Side-chain edits in a minibinder against a cupin barrel protein

The target is the Cupin 2 conserved barrel domain protein from the Terrabacteria group.

Target sequence: MAAQEILGHFELAGEIDRLTPGPGASGRRAETLVKTDRLRVVLVTMLSGAALDEHTAPGPITIHALRGRFLVTVGDAEHALPAGDLIAIDTRVPHAVRALDDGAFLLTIGWGPGVTEEPAAVQS

Starting minibinder: MSEFEKELILLAGLTLILKEMVENAKTMKEIRKAEELLNEIMMRLTMVLFNMGDEEKVKRMYKAVKKLFKKVYKEFEEKVKEVKEAEAQ

The predicted pose of the binder on its target:
Amino acid sequence: MAAQEILGHFELAGEIDRLTPGPGASGRRAETLVKTDRLRVVLVTMLSGAALDEHTAPGPITIHALRGRFLVTVGDAEHALPAGDLIAIDTRVPHAVRALDDGAFLLTIGWGPGVTEEPAAVQS
Amino acid sequence: MSEFEKELILLAGLTLILKEMVENAKTMKEIRKAEELLNEIMMRLTMVLFNMGDEEKVKRMYKAVKKLFKKVYKEFEEKVKEVKEAEAQ
Repeated sequence: MAAQEILGHFELAGEIDRLTPGPGASGRRAETLVKTDRLRVVLVTMLSGAALDEHTAPGPITIHALRGRFLVTVGDAEHALPAGDLIAIDTRVPHAVRALDDGAFLLTIGWGPGVTEEPAAVQS
Repeated sequence: MSEFEKELILLAGLTLILKEMVENAKTMKEIRKAEELLNEIMMRLTMVLFNMGDEEKVKRMYKAVKKLFKKVYKEFEEKVKEVKEAEAQ
């Protein structure tokens, strides 16, 4: 377990303002704020109407809306995610994100051995 | 050549290396090594998706590399199942 060392301290409102997409950038940008062998934290900004096509993550994630409203699609279902809300999605479950407003969300990824971590719990 | 084009070329090469690792894996140790590379490719492709612009050439390259990666990912899942079953005997 890592010592009580701080991995980073971010004033997110300022980071969002700095990361806001410019013209011609498809209306979205992303920046990794924390990267360790067990954790990723990514700040994502999107202009209204921008979309992230279906993708997966190597670990379980949370998507925490900080500004604006998002639609998160998992399978054939859409989930509304207004500012302040958080959705958690299991490892490698495909999902897509669409911005309904100019906004930002915080993506946190648990990072580590996925399908191969268990050495065979044959006695259970 | 743009930064994204360079990254996508590298990721295509890494995906082909991953494919070979998957084809040759026989133990869970080898599977875990392949998974480390798989996860790195997956996240780097995701970062390209998040940050690439609307340039058509970059979008086409992304789609091609993503398609290749998805194929190898399916092969990885099948190989994990095979190796886990073999070790359970």

All structures and binding outcomes here are computed predictions, not measurements.

1. In the I31F+E35N mutant, predicted recognition of the target is about equal to that of the template, the best design so far, which stays unchanged. On binder helix 2, F31 only grazes target T116, where I31 sat snugly. N35 trades glutamate's salt bridge with target R92 for a hydrogen bond and finds the backbone of target G112 and P113, which may compensate.

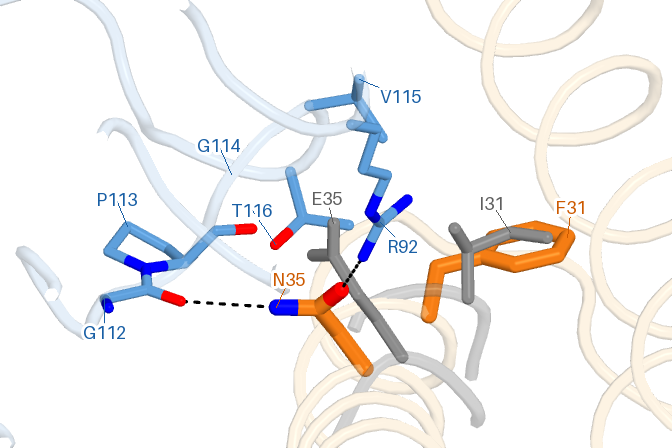
I31F+E35N near target R92 and T116, with old side chains gray, new ones orange and target residues blue. In every panel, a dashed line is a polar contact in that particular model; the text follows the consensus of the predictions, so the two can differ.

2. With L49F+M52I, the modelled hold on the target is looser. F49 adds contact with target L52 but loses the backbone hydrogen bond to target R28, which binder loop residue I52 now makes. Farther away, binder E35 and N39 lose their bonds to target R92, so the larger ring may be unsettling the helix.

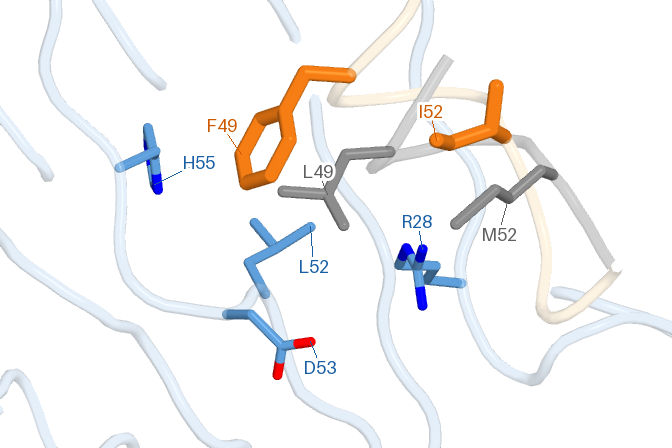
L49F+M52I near target R28, L52, D53 and H55.

3. Given N51K+G53Q, predicted binding rises, and this becomes the template. At the end of binder helix 2, K51 gives up a hydrogen bond to the backbone of target A30 but still rests against that residue and reaches target T32. In the following loop, Q53 hydrogen-bonds to target S26, which glycine only brushed. Longer polar side chains seem to suit this edge, though either edit could be responsible.

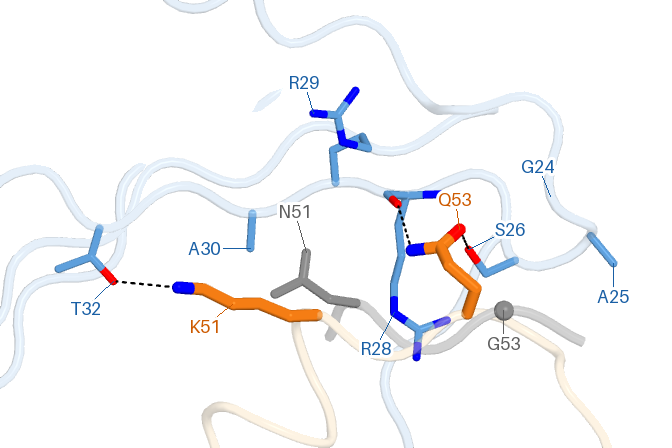
N51K+G53Q near target S26, A30 and T32.

4. Computed affinity after M43Y+D54S stands below the template's. Binder M43, midway along helix 2, lies against target P58, I109 and W111. Tyrosine exchanges P58 for target R40 and hydrogen-bonds to target T32, while binder K51 loses its own bond there, suggesting competition. In the binder loop, S54 also gives up aspartate's grip on target A25 and S26.

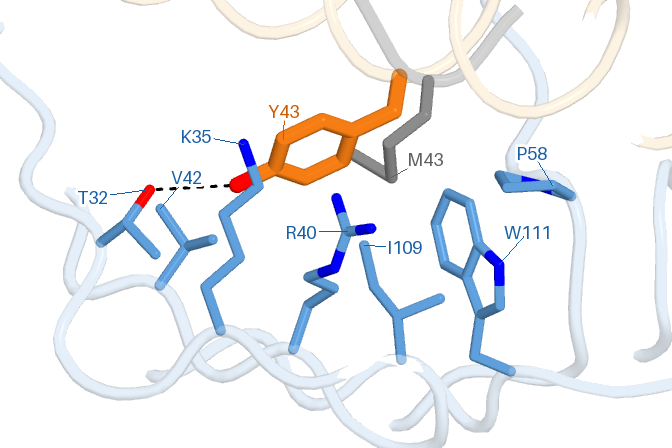
M43Y near target T32, R40, P58, I109 and W111.

5. In the M43D+K51N mutant, predicted recognition is far poorer than the template's. D43 forms salt bridges with target K35 and R40 but leaves target P58 and I109, while N51 returns from target T32 to the A30 backbone. The binder shifts, and its E35 and N39 lose their bonds to target R92. The new charge pairs apparently cannot replace the nonpolar fit and the bonds lost.

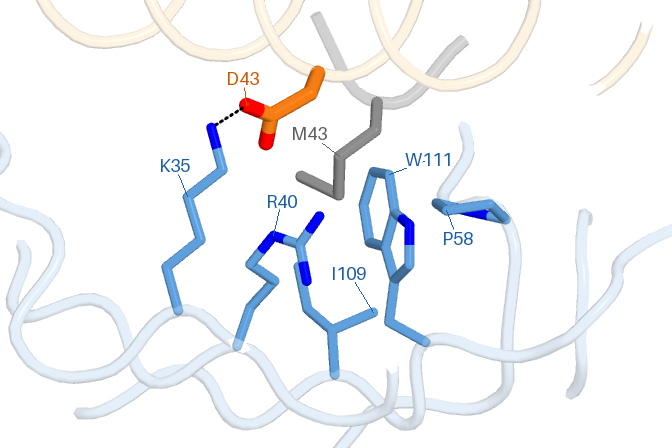
M43D near target K35, R40, P58, I109 and W111.

6. L49G+D54E makes the modelled hold much looser. G49 keeps the backbone hydrogen bond to target R28 but has no side chain to cover target D53 and H55, and binder F50 slips off target V44. E54 gains a salt bridge with target R28, yet the lost packing and glycine's poor helix propensity probably outweigh it.

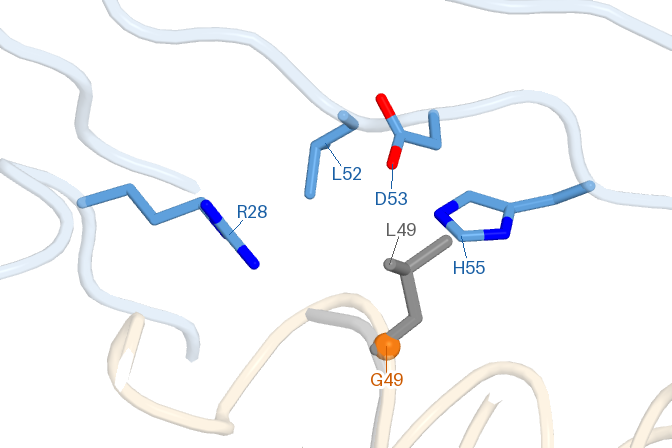
L49G near target R28, D53 and H55.

7. Given F50P+Y73A, predicted binding drops sharply. P50 retains target A30 and L52 but loses the ring's contacts with target V44, H55 and L107. Proline also lacks a backbone NH and may distort the end of helix 2. On binder helix 3, A73 no longer reaches target R92, so the damage could come from either site.

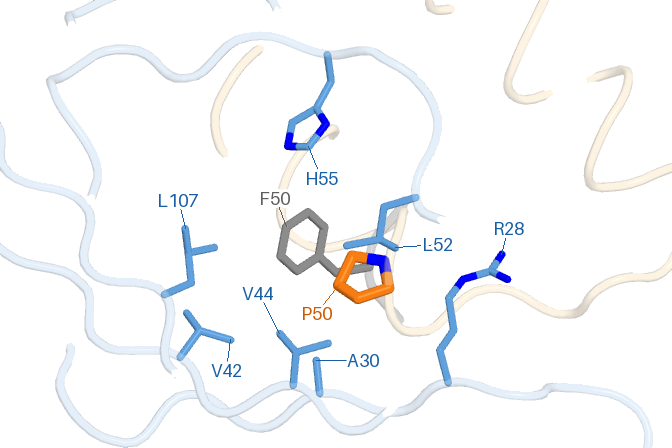
F50P near target A30, V44, L52, H55 and L107.

8. Expected affinity after R32Y+F50L stands above the template's, and both edits carry forward. On helix 2, Y32 moves its hydrogen bond from the backbone of target T116 to that of E117 and leans on target E118. L50 keeps only target L52 and L107, so an aromatic ring is evidently dispensable here. Leucine is nonpolar and helix-friendly, but the contacts alone do not explain the gain.

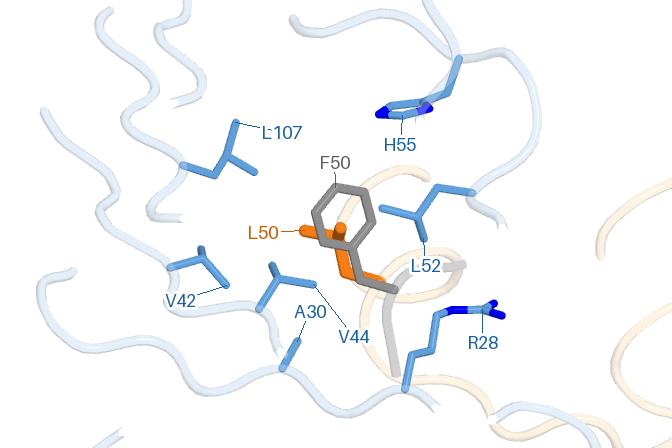
F50L near target A30, V44, L52, H55 and L107.

9. In the M43F+Q53E mutant, predicted recognition is far poorer than the template's. F43 picks up target V42 but loses target P58, and binder K51 loses target T32, much as in the tyrosine mutant. E53 drops the hydrogen bond to target S26 and only skims that loop. A rigid ring may fit less well than flexible methionine, although the loop edit confounds this.

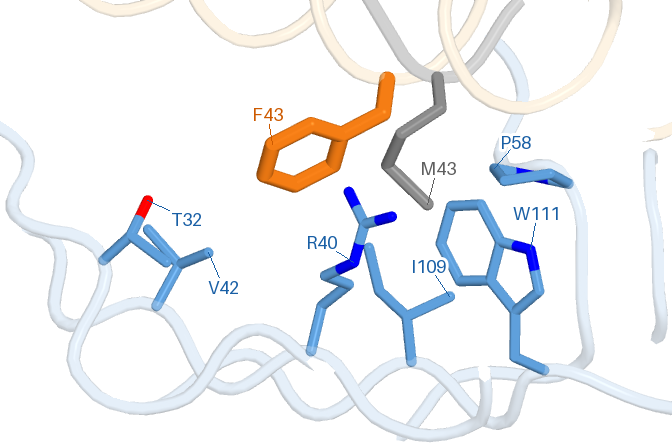
M43F near target R40, V42, P58, I109 and W111.

10. With M43W+M47D, the modelled hold is much looser. Despite its size, W43 keeps only target R40 and I109, losing P58 and W111. One helical turn along, D47 abandons methionine's contact with target V42 and merely grazes target T32. A carboxylate beside this nonpolar patch probably pays a desolvation cost.

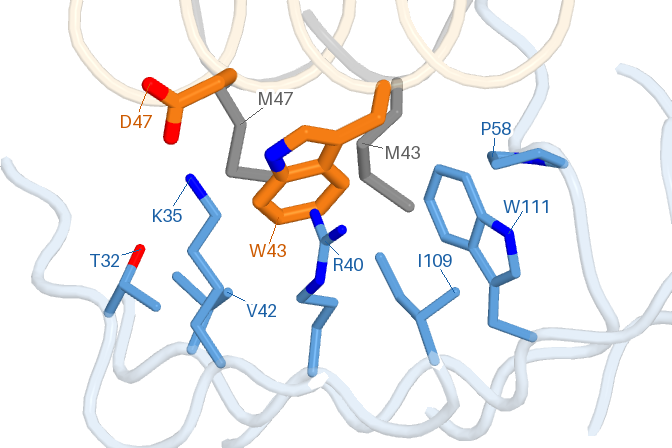
M43W+M47D near target T32, R40, V42, I109 and W111.

11. Given Y32K+M42Y, predicted binding drops steeply. K32 falls back from target E117 and E118 to T116. On helix 2, Y42 keeps methionine's neighbours, target A57, P58 and R92, and hydrogen-bonds to target T56. However, binder T46 loses its bond to the T56 backbone, E35 its salt bridge with target R92, and N39 its contact with target P58. The ring may be crowding them out.

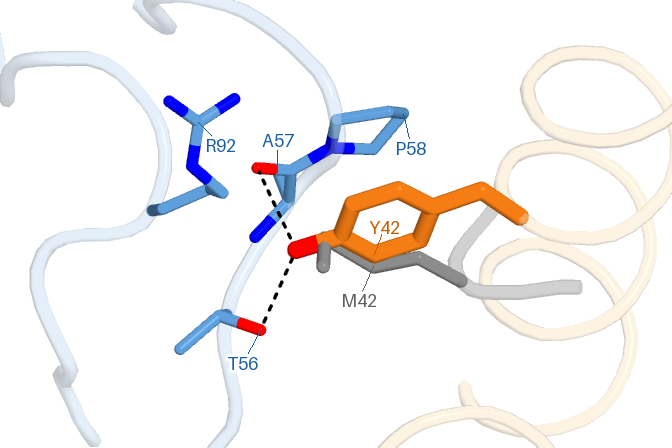
M42Y near target T56, A57, P58 and R92.

12. Computed affinity after E35D+L49A stands below the template's. D35 preserves the salt bridge with target R92 and adds a hydrogen bond to target T116. A49 keeps its backbone bond to target R28 but cannot reach target H55. That lost packing is the likelier cause, echoing the glycine mutant.

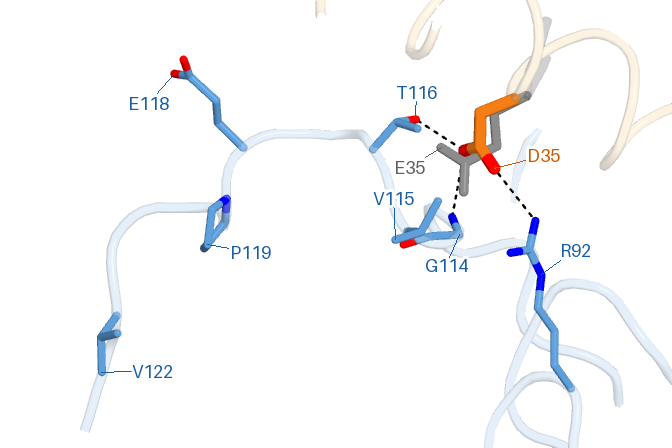
E35D near target R92 and T116.

13. In the E36Q+M47L mutant, predicted recognition is poorer than the template's. Binder position 36, on helix 2, has no lasting target contact with either side chain. L47 hardly reaches target V42, which methionine met squarely, suggesting that this position needs length as well as hydrophobicity.

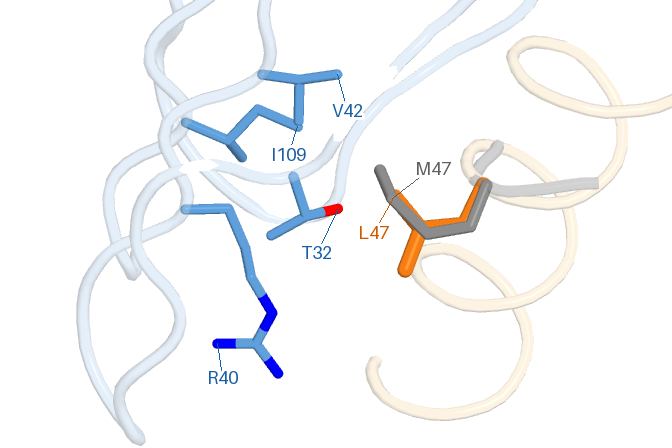
M47L near target T32, R40, V42 and I109.

14. E36K+T46L makes the modelled hold tighter and gives a new template. K36, like the glutamate before it, stays clear of the target. On helix 2, L46 gives up threonine's hydrogen bond to the backbone of target T56 and settles against target H55 and A57. That nonpolar packing plausibly drives the gain, though the charge reversal could contribute indirectly.

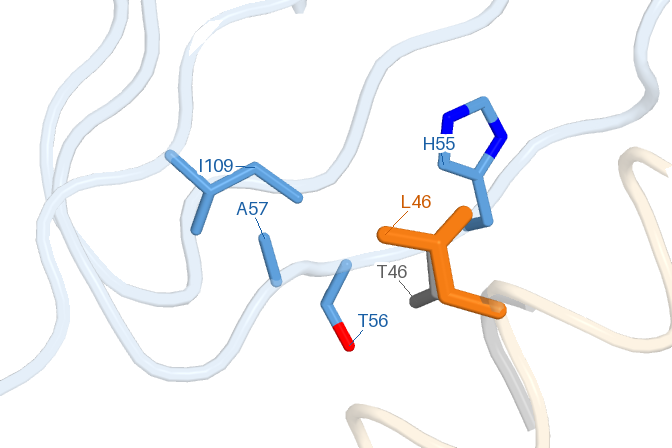
T46L near target H55, T56 and A57.

15. Given M42V+M43V, predicted binding drops. V42 retains target A57 and P58 but loses T56 and R92, while V43 keeps only target P58, leaving R40, I109 and W111. Valine seems too short to span these surfaces, and its beta branching is less favorable in a helix.

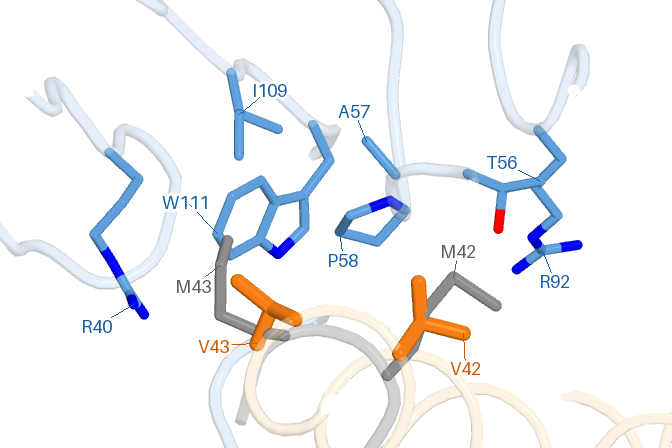
M42V+M43V near target R40, A57, P58, I109 and W111.

16. Expected affinity after M28R+V80L stands about level with the template's, so neither edit is kept. On helix 2, R28 loses the faint contact M28 had with target T116. Binder position 80, on helix 3, is off the interface before and after, so there is little to gain or lose.

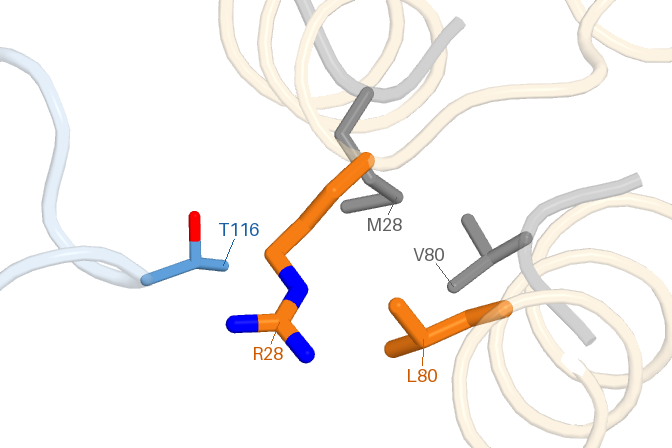
M28R+V80L with target T116.

17. In the M28R+E30D mutant, predicted recognition again roughly equals the template's, and the template stays. This time binder R28 brushes target P119, while helix 2 position 30 makes no persistent target contact with either acid. This stretch of the binder appears peripheral.

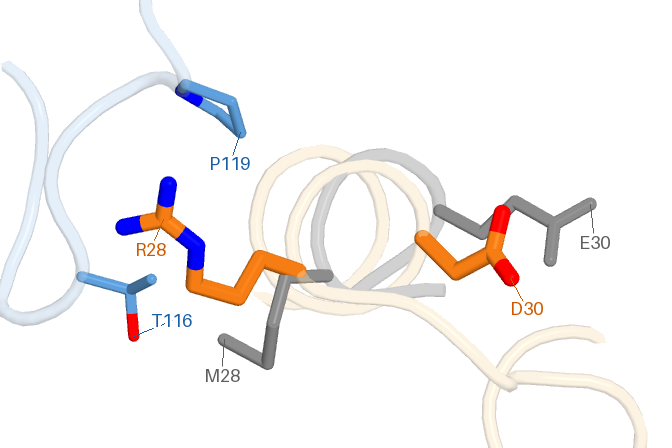
M28R+E30D with target T116 and P119.

18. With M42K+L46R, the modelled hold is far looser, and the binder cannot be placed reliably, so no new contacts can be read. In the template, M42 and L46 together cover target H55 through P58. Two positive charges would replace that nonpolar cover, with K42 close to the positive target R92, which plausibly explains the loss.

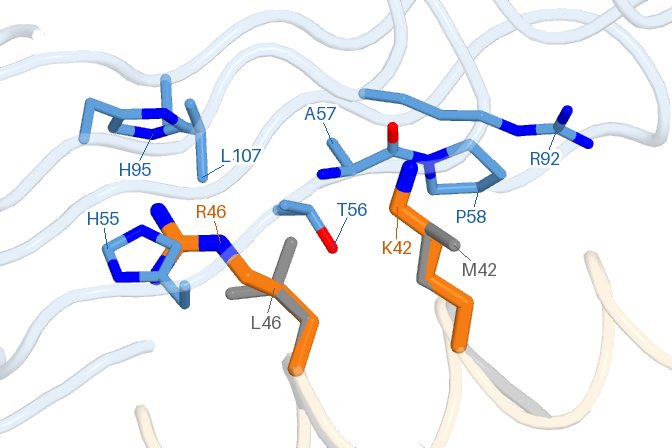
M42K+L46R laid onto the template's pose, near target H55, T56, A57, P58 and R92.

The best design overall is mutant 14, carrying R32Y+E36K+T46L+F50L+N51K+G53Q. It is predicted to bind far better than the starting design, with a confidently modelled interface.

Final minibinder: MSEFEKELILLAGLTLILKEMVENAKTMKEIYKAEKLLNEIMMRLLMVLLKMQDEEKVKRMYKAVKKLFKKVYKEFEEKVKEVKEAEAQ

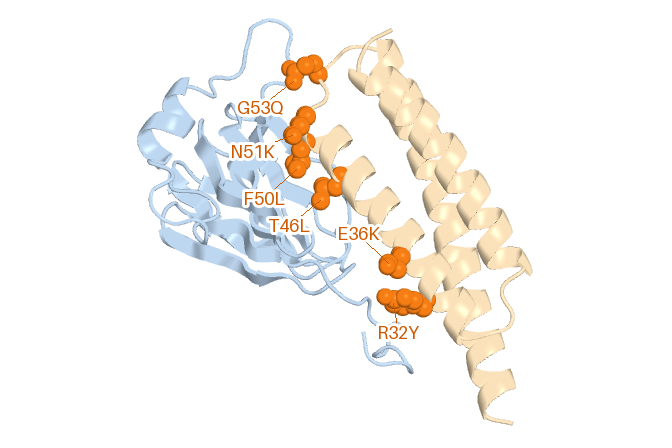
The final complex, with the target pale blue, the binder pale orange and side chains that differ from the start as orange spheres.

For this target, the predictions favor a nonpolar stripe along binder helix 2, though the paired edits make each preference an inference. Long, flexible methionines suit position 42 against target T56 to P58, position 43 against target P58, I109 and W111, and position 47 against target V42. Leucines suit positions 46 and 49 beside target H55, and position 50 beside target L52.

Polar contacts flank that stripe. At one end, binder E35 and N39 bond to target R92, with binder Y73 alongside, although a mutant with asparagine at 35 holds level. At the other, binder K51 reaches target T32 and D54 rests on target S26. Binder Y32 and Q53 arrive in improved mutants but are not among the final model's main contacts.

The predictions disfavor charges at binder positions 42, 43, 46 and 47, aromatic rings at 42, 43 and 49, shortened side chains at 42, 43, 47 and 49, and proline at 50. Extra salt bridges do not rescue mutants that give up the central nonpolar packing.